Side-chain replacements in a nanobody against a mosquito peptidoglycan-recognition protein

The target was a peptidoglycan-recognition protein from Culicidae.

Target sequence: MPTFGRIFVLVISLHAWTVLSQDSNGCPNIIKRAGWSASKSTNVTYQIKPVQYVVIHHTATQSCNEMPVCKEIVKSIQDQHQKNNQWSDIGYNFLIANGGNAYEGIGWHRVGAHTRGYNVKSIGIAFIGDFTKDLPSAKALRAVHKLLQCGVNMGELDKNYQLYGARQISATASPGKALYNELQEWDHYDSSPVL

Starting nanobody, numbered sequentially along the chain: QVQLVESGGGLVQAGGSLRLSCTASGRTSSLSYMAWFRQAPGKEREFLATVKVSSGSTYYMDSVKGRFTISRDKGKNTVYLQMDSLKPEDTAVYYCTALEKIPPFEMYWGQGTQVTVSS

Predicted structure:
Amino acid sequence: MPTFGRIFVLVISLHAWTVLSQDSNGCPNIIKRAGWSASKSTNVTYQIKPVQYVVIHHTATQSCNEMPVCKEIVKSIQDQHQKNNQWSDIGYNFLIANGGNAYEGIGWHRVGAHTRGYNVKSIGIAFIGDFTKDLPSAKALRAVHKLLQCGVNMGELDKNYQLYGARQISATASPGKALYNELQEWDHYDSSPVL
Amino acid sequence: QVQLVESGGGLVQAGGSLRLSCTASGRTSSLSYMAWFRQAPGKEREFLATVKVSSGSTYYMDSVKGRFTISRDKGKNTVYLQMDSLKPEDTAVYYCTALEKIPPFEMYWGQGTQVTVSS
């Protein structure tokens, strides 16, 4: 029985599968809504493209590294937003975990509920955790930069998009002082949102 | 308030052309963008094209780029969608939308106009 043929077929199948699943736009690993058992939206408002603004939040929850814990936190946030706030869905477009995965919230194509007065023209990205005193992990920071570039590459974000921390727009501590200080070093950071 | 009214839908043969219009009324000087979406039966509404009111700059989804053209008549507060080389897959209700210039960027929708492309 030829050992080479079986090993070769197995290796080719694995490499072909992984190559076919690779995102050519350089996106981070994104856990889709089904992957964290998202409930359906109760109402949908659609995003006009390309989106001009990004607003960075933190969830002010515990942080997480491992996917099972992170999925529970994302699902809990959706439940809170739908049940307690009576919103149509989770308010963030995406969430970023310290383990380096992104989680699809309401996604690229729908208007979120993350930043009063800015939802319609922005993508809201929340880091999972409280970043008042500490930064997100290096993996999380790399993931958000990949997500933003991916959004530009796909035409979801304007190539000249402007980026804000939520506290520049609303009366909130979000995304936390440590993370907010970091955002000010980012190329697309803008100090003067129209209010 | 702004009201949007689409027109120009109808039945057209595959390979044919159709021009949709969307006329804005009310406080139209407050608008920054006007755009077209469509929704096929059983599918989610999808973005097609946008025009920036101030500059006339346009953006298109890849699926319609080269076949559809968005344009604007500034004097009539009207945006057009010229649709060429139509396919049965383009059958949908077509919606106009517009955004205001400043926060909260109020978004307005028309009632839609039906486009049917026969084989």

All structures were computer models, and the effects on binding were predicted from them rather than measured.

The first trial replaced Y with R at position 59 in CDR2 and gave a poorer predicted binder. Y59 had rested against target K49, P50 and G155, whereas R59 kept only the last two. An aromatic ring probably suited the lysine's hydrocarbon stem better than another positive side chain did. The starting sequence remained the working design.

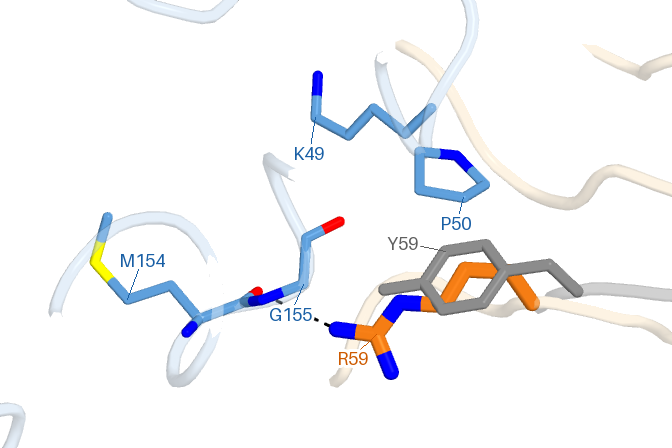
Y to R at position 59 near target K49, P50 and G155, with the old side chain gray, the new one orange and target residues blue. In every panel, a dashed line is a polar contact in that particular model; the discussion ignores those that don't recur across predictions.

Replacing F with Y at position 105 in CDR3 made predicted affinity fall sharply. F105 had lain against target Y53, Y118, V120 and K121, but the variant could not be placed reliably on the target. The added hydroxyl may have been hard to accommodate among these largely nonpolar contacts, and F was kept.

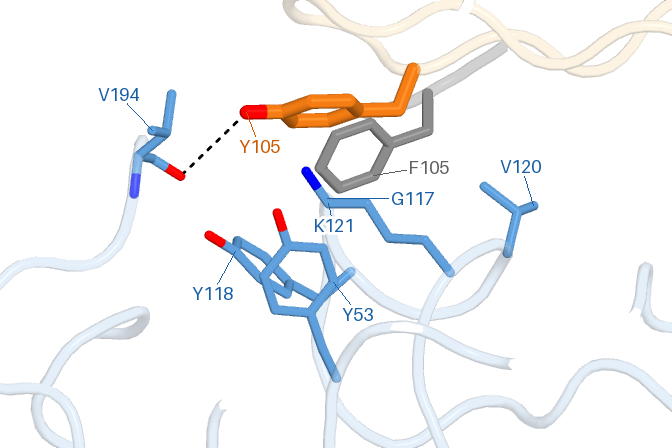
F to Y at position 105, with target Y53, Y118, V120 and K121.

F to V at position 105 was strongly disfavored by the calculation. No dependable binding arrangement emerged, and the replacement was dropped. Although hydrophobic, valine was presumably too short to span the surface covered by the ring.

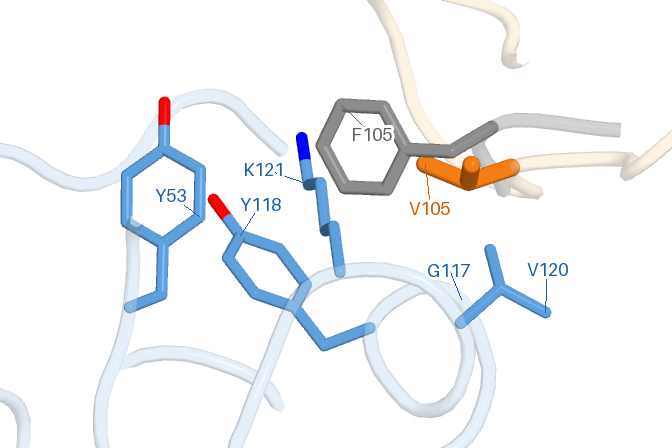
F to V at position 105, with target Y53, Y118, V120 and K121.

P to T at position 103, also in CDR3, produced a much poorer predicted binder. Proline had touched target Y118 and V194, while the threonine variant had no trustworthy pose. A small polar side chain may have been a poor partner for this hydrophobic patch, and P stayed.

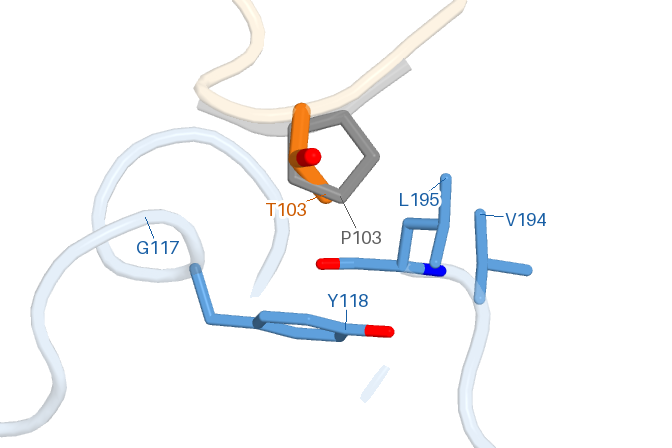
P to T at position 103, beside target Y118, V194 and L195.

Next door, P to N at position 104 was expected to reduce affinity greatly. P104 had contacted only target G117, yet its replacement left the model without a convincing complex. The proline, which was retained, may have mattered mainly by restraining the loop.

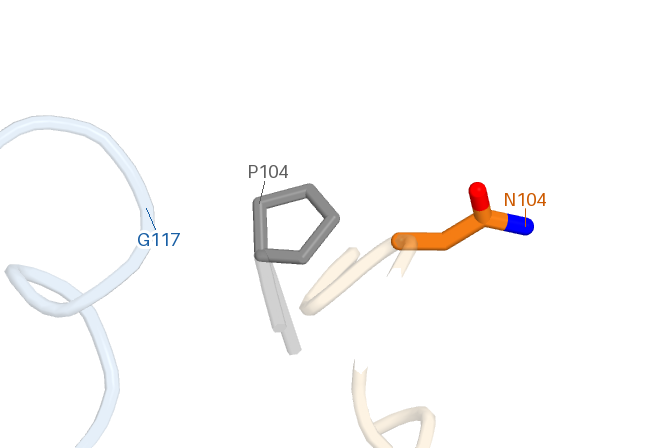
P to N at position 104, with the variant laid onto the earlier design's pose beside target G117.

With M to Q at position 107 in CDR3, predicted affinity rose. Methionine had touched target I48 and V120; glutamine kept only V120, and binder F105 also lost its contact with that valine. These losses did not explain the gain, although a polar side chain of similar length may have suited the site. The variant became the working design.

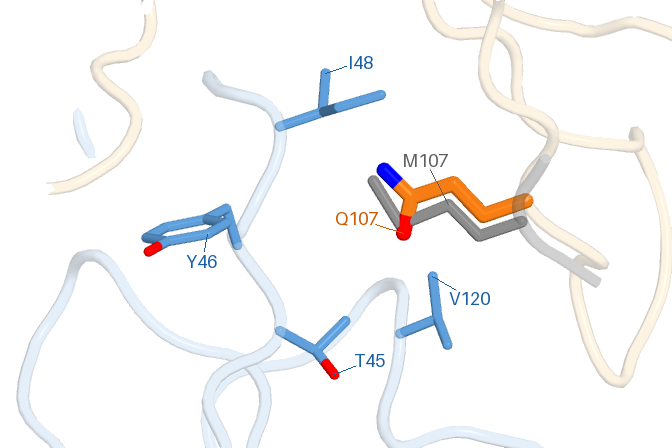
M to Q at position 107, near target Y46, I48 and V120.

The calculation strongly disfavored S to R at position 32 in CDR1. Serine had only grazed target K121, whereas arginine brought a positive charge close to it. Repulsion likely outweighed a new contact between binder L99 and target V120, and S was kept.

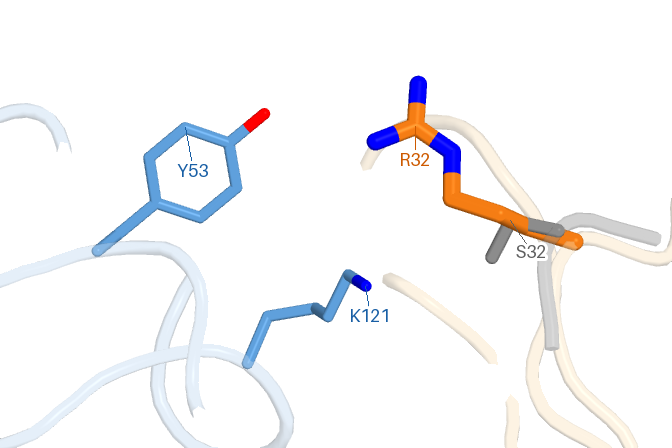
S to R at position 32, near target Y53 and K121.

F to Q at position 105 yielded a poorer predicted binder. Glutamine hydrogen-bonded to target K121 but gave up the ring's contacts with Y53 and Y118. Binder L99 gained target V120, while binder Y33 and L99 lost K121 and binder P103 lost Y118. One hydrogen bond apparently could not make up for so much packing, and the working design stood.

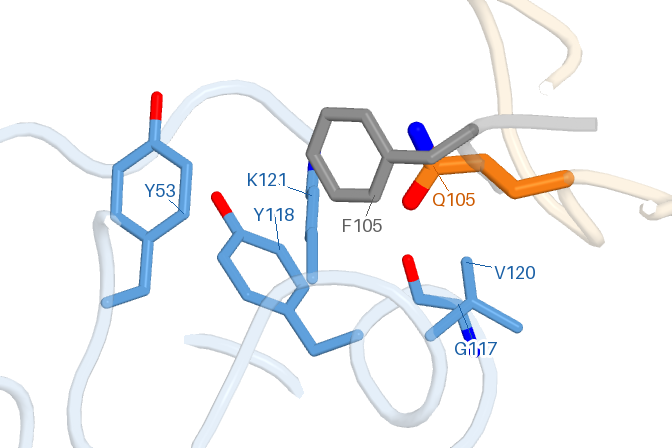
F to Q at position 105, with target Y53, Y118 and K121.

Predicted affinity fell steeply with Q to G at position 107. Glutamine had leaned on target V120, and the glycine variant found no reliable pose. Since both M and Q had supported a complex, the position seemed to need a side chain, for packing or to limit backbone flexibility. Q remained.

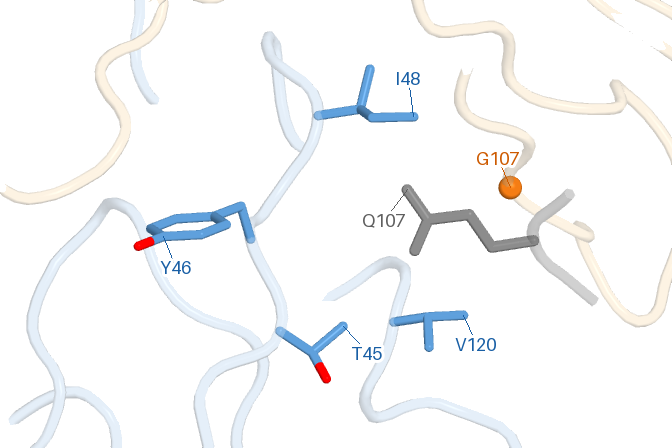
Q to G at position 107, near target Y46, I48 and V120.

F to L at position 105 was expected to reduce affinity. Leucine touched target G117, Y118, V120 and K121 but missed Y53. Binder L99 traded target I48 for V120, and binder Q107 gained a hydrogen bond to the target Y46 backbone, while binder prolines 103 and 104 lost Y118 and G117, respectively. Hydrophobicity alone seemed insufficient without the ring's reach, so F was retained.

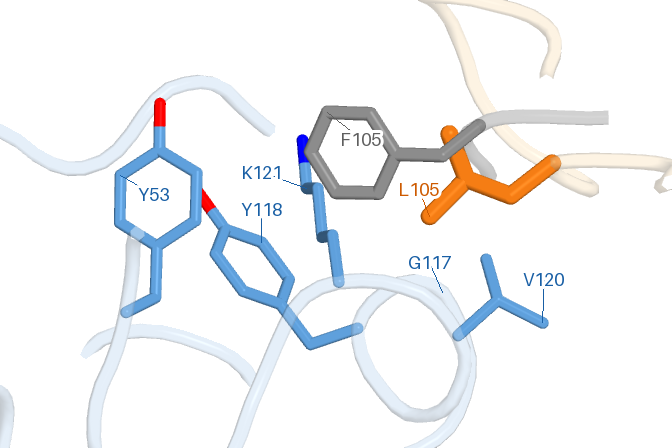
F to L at position 105, with target Y53, G117, Y118, V120 and K121.

K to R at position 52 in CDR2 left predicted affinity essentially unchanged. Lysine had no consistent partner, whereas arginine formed a salt bridge with target D158, and binder F105 regained target V120. The cost of shedding water may have offset the charge pairing. The replacement was not carried forward.

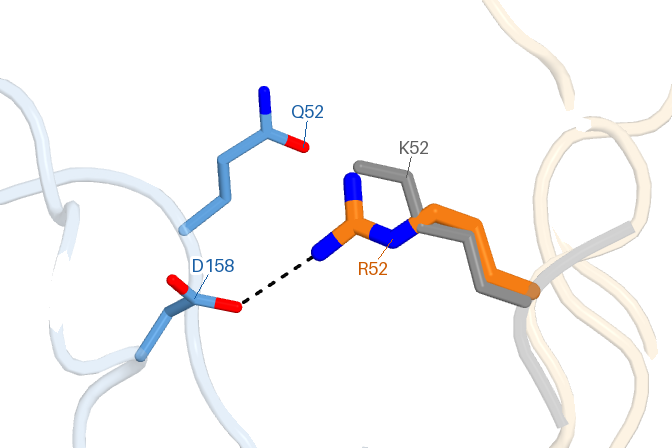
K to R at position 52, near target Q52 and D158.

Y to H at position 33 in CDR1 gave a better predicted binder. Tyrosine had hydrogen-bonded to target Q52 and pressed against both Q52 and K121; histidine kept only the packing on Q52. The smaller ring may have eased crowding near K121, but the contacts alone did not account for the result. H33 joined Q107 in the working design.

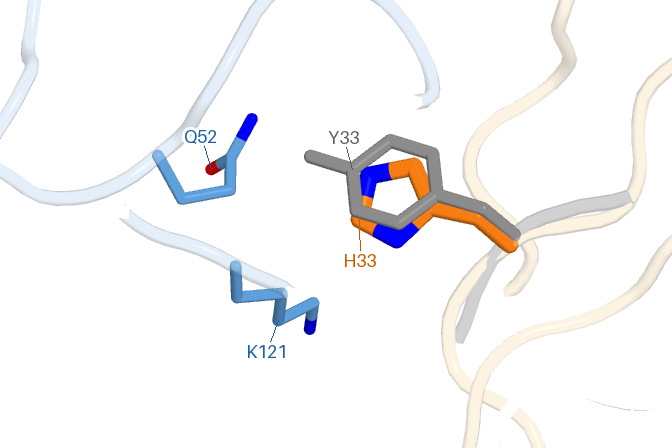
Y to H at position 33, beside target Q52 and K121.

F to H at position 105 was disfavored by the calculation. Histidine held target V120 and K121 but lost Y53 and Y118. Binder L99 gained V120, while binder S32 lost a hydrogen bond to K121 and binder P104 left target G117. A smaller, more polar ring appeared unable to engage the two tyrosines, and F stayed.

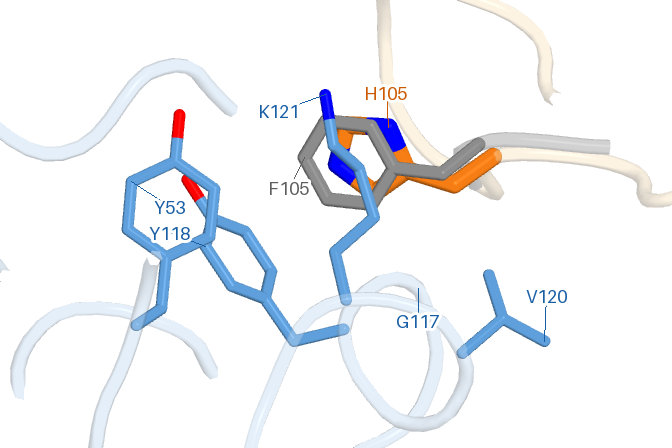
F to H at position 105, with target Y53, Y118, V120 and K121.

The calculation was indifferent to I to T at position 102 in CDR3. Isoleucine had merely brushed target V194, and threonine made no lasting contact, suggesting that this side chain contributed little. The working design was left as it was.

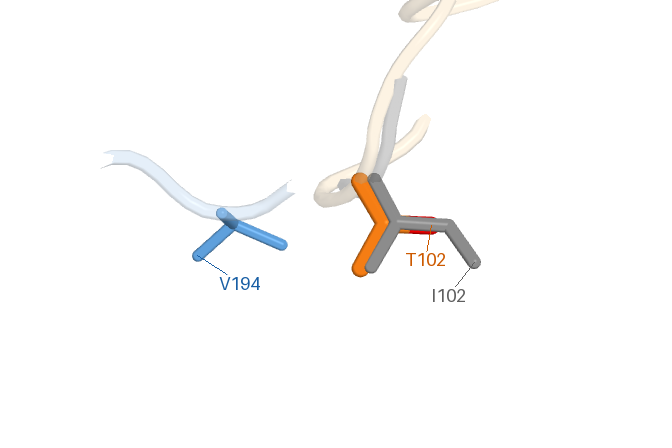
I to T at position 102, near target V194.

Tried again with H33 present, F to L at position 105 made predicted affinity fall markedly. Leucine kept target Y118 and K121 and added packing and a backbone hydrogen bond with G117, but lost Y53 and V120. Binder Q107 again bonded to the target Y46 backbone, and binder P104 lost G117. The new hydrogen bonds seemingly did not compensate for the missing ring, and the variant was set aside.

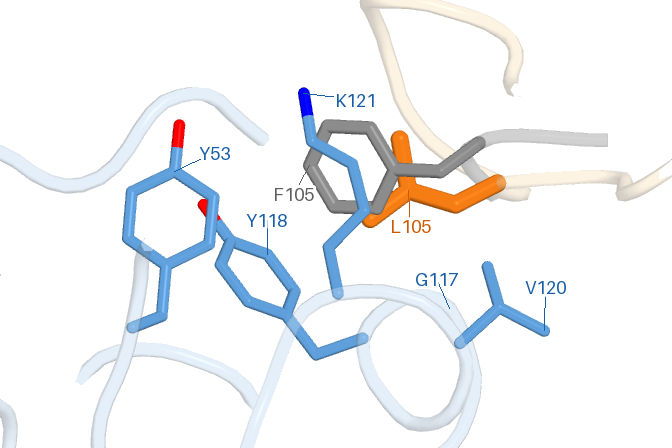
F to L at position 105, among target Y53, G117, Y118, V120 and K121.

P to I at position 103 was expected to enhance affinity. Isoleucine preserved the contacts with target Y118 and V194 and extended to L195. Binder L99 gained target V120, the binder E100 backbone hydrogen-bonded to target K121, and binder F105 formed a backbone hydrogen bond with target G117, which binder P104 no longer touched. Set beside the threonine result, this suggested that the site called for nonpolar bulk more than proline's rigidity. I103 entered the working design.

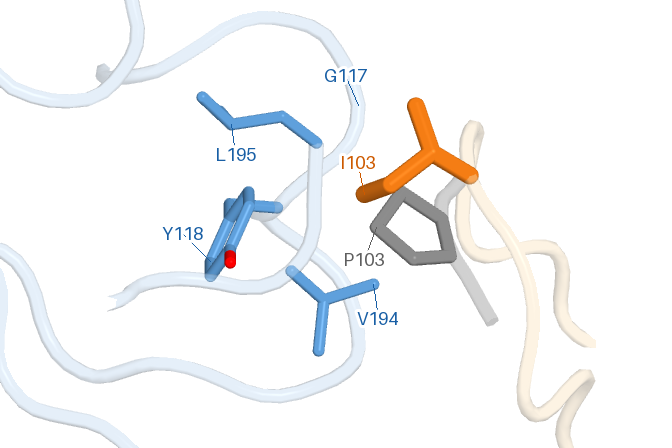
P to I at position 103, beside target Y118, V194 and L195.

Repeated with Q107, H33 and I103 in place, F to Y at position 105 gave a far poorer predicted binder. Tyrosine retained target Y53, Y118, K121 and the backbone hydrogen bond to G117, but lost packing against G117 and V194. Its hydroxyl formed no new hydrogen bond and may have displaced the ring. F was kept.

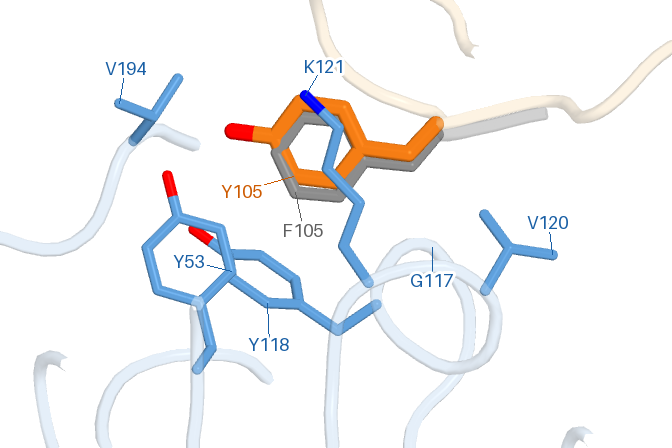
F to Y at position 105, among target Y53, G117, Y118, K121 and V194.

The best design overall thus carried M to Q at position 107, Y to H at position 33 and P to I at position 103. It was a far better predicted binder than the start, with a confidently modelled interface in which binder Q107 also hydrogen-bonded to the target Y46 backbone.

Final nanobody: QVQLVESGGGLVQAGGSLRLSCTASGRTSSLSHMAWFRQAPGKEREFLATVKVSSGSTYYMDSVKGRFTISRDKGKNTVYLQMDSLKPEDTAVYYCTALEKIIPFEQYWGQGTQVTVSS

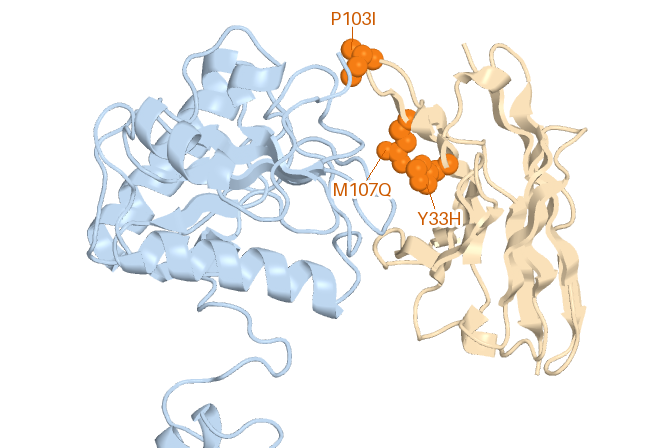
The whole final complex, with the target pale blue, the binder pale orange and the side chains that differ from the start as orange spheres.

Taken together, the predictions favored nonpolar CDR3 side chains against the target surface around Y53, Y118, V194 and L195. Binder position 105 needed phenylalanine, which outperformed Y, V, Q, L and H, and position 103 did best with isoleucine. Proline was preferred to asparagine at 104, glutamine to methionine or glycine at 107, histidine to tyrosine at 33, and tyrosine to arginine at 59. Target Y46, I48 and K49 were covered by binder residues including F37, F47 and L99, and binder E44 paired with target R110, although these positions were never varied. The predictions argued against positive charge beside target K121, small polar residues at 103 and 104, and trading the packing of F105 for hydrogen bonds, while the replacements at binder positions 52 and 102 made little difference.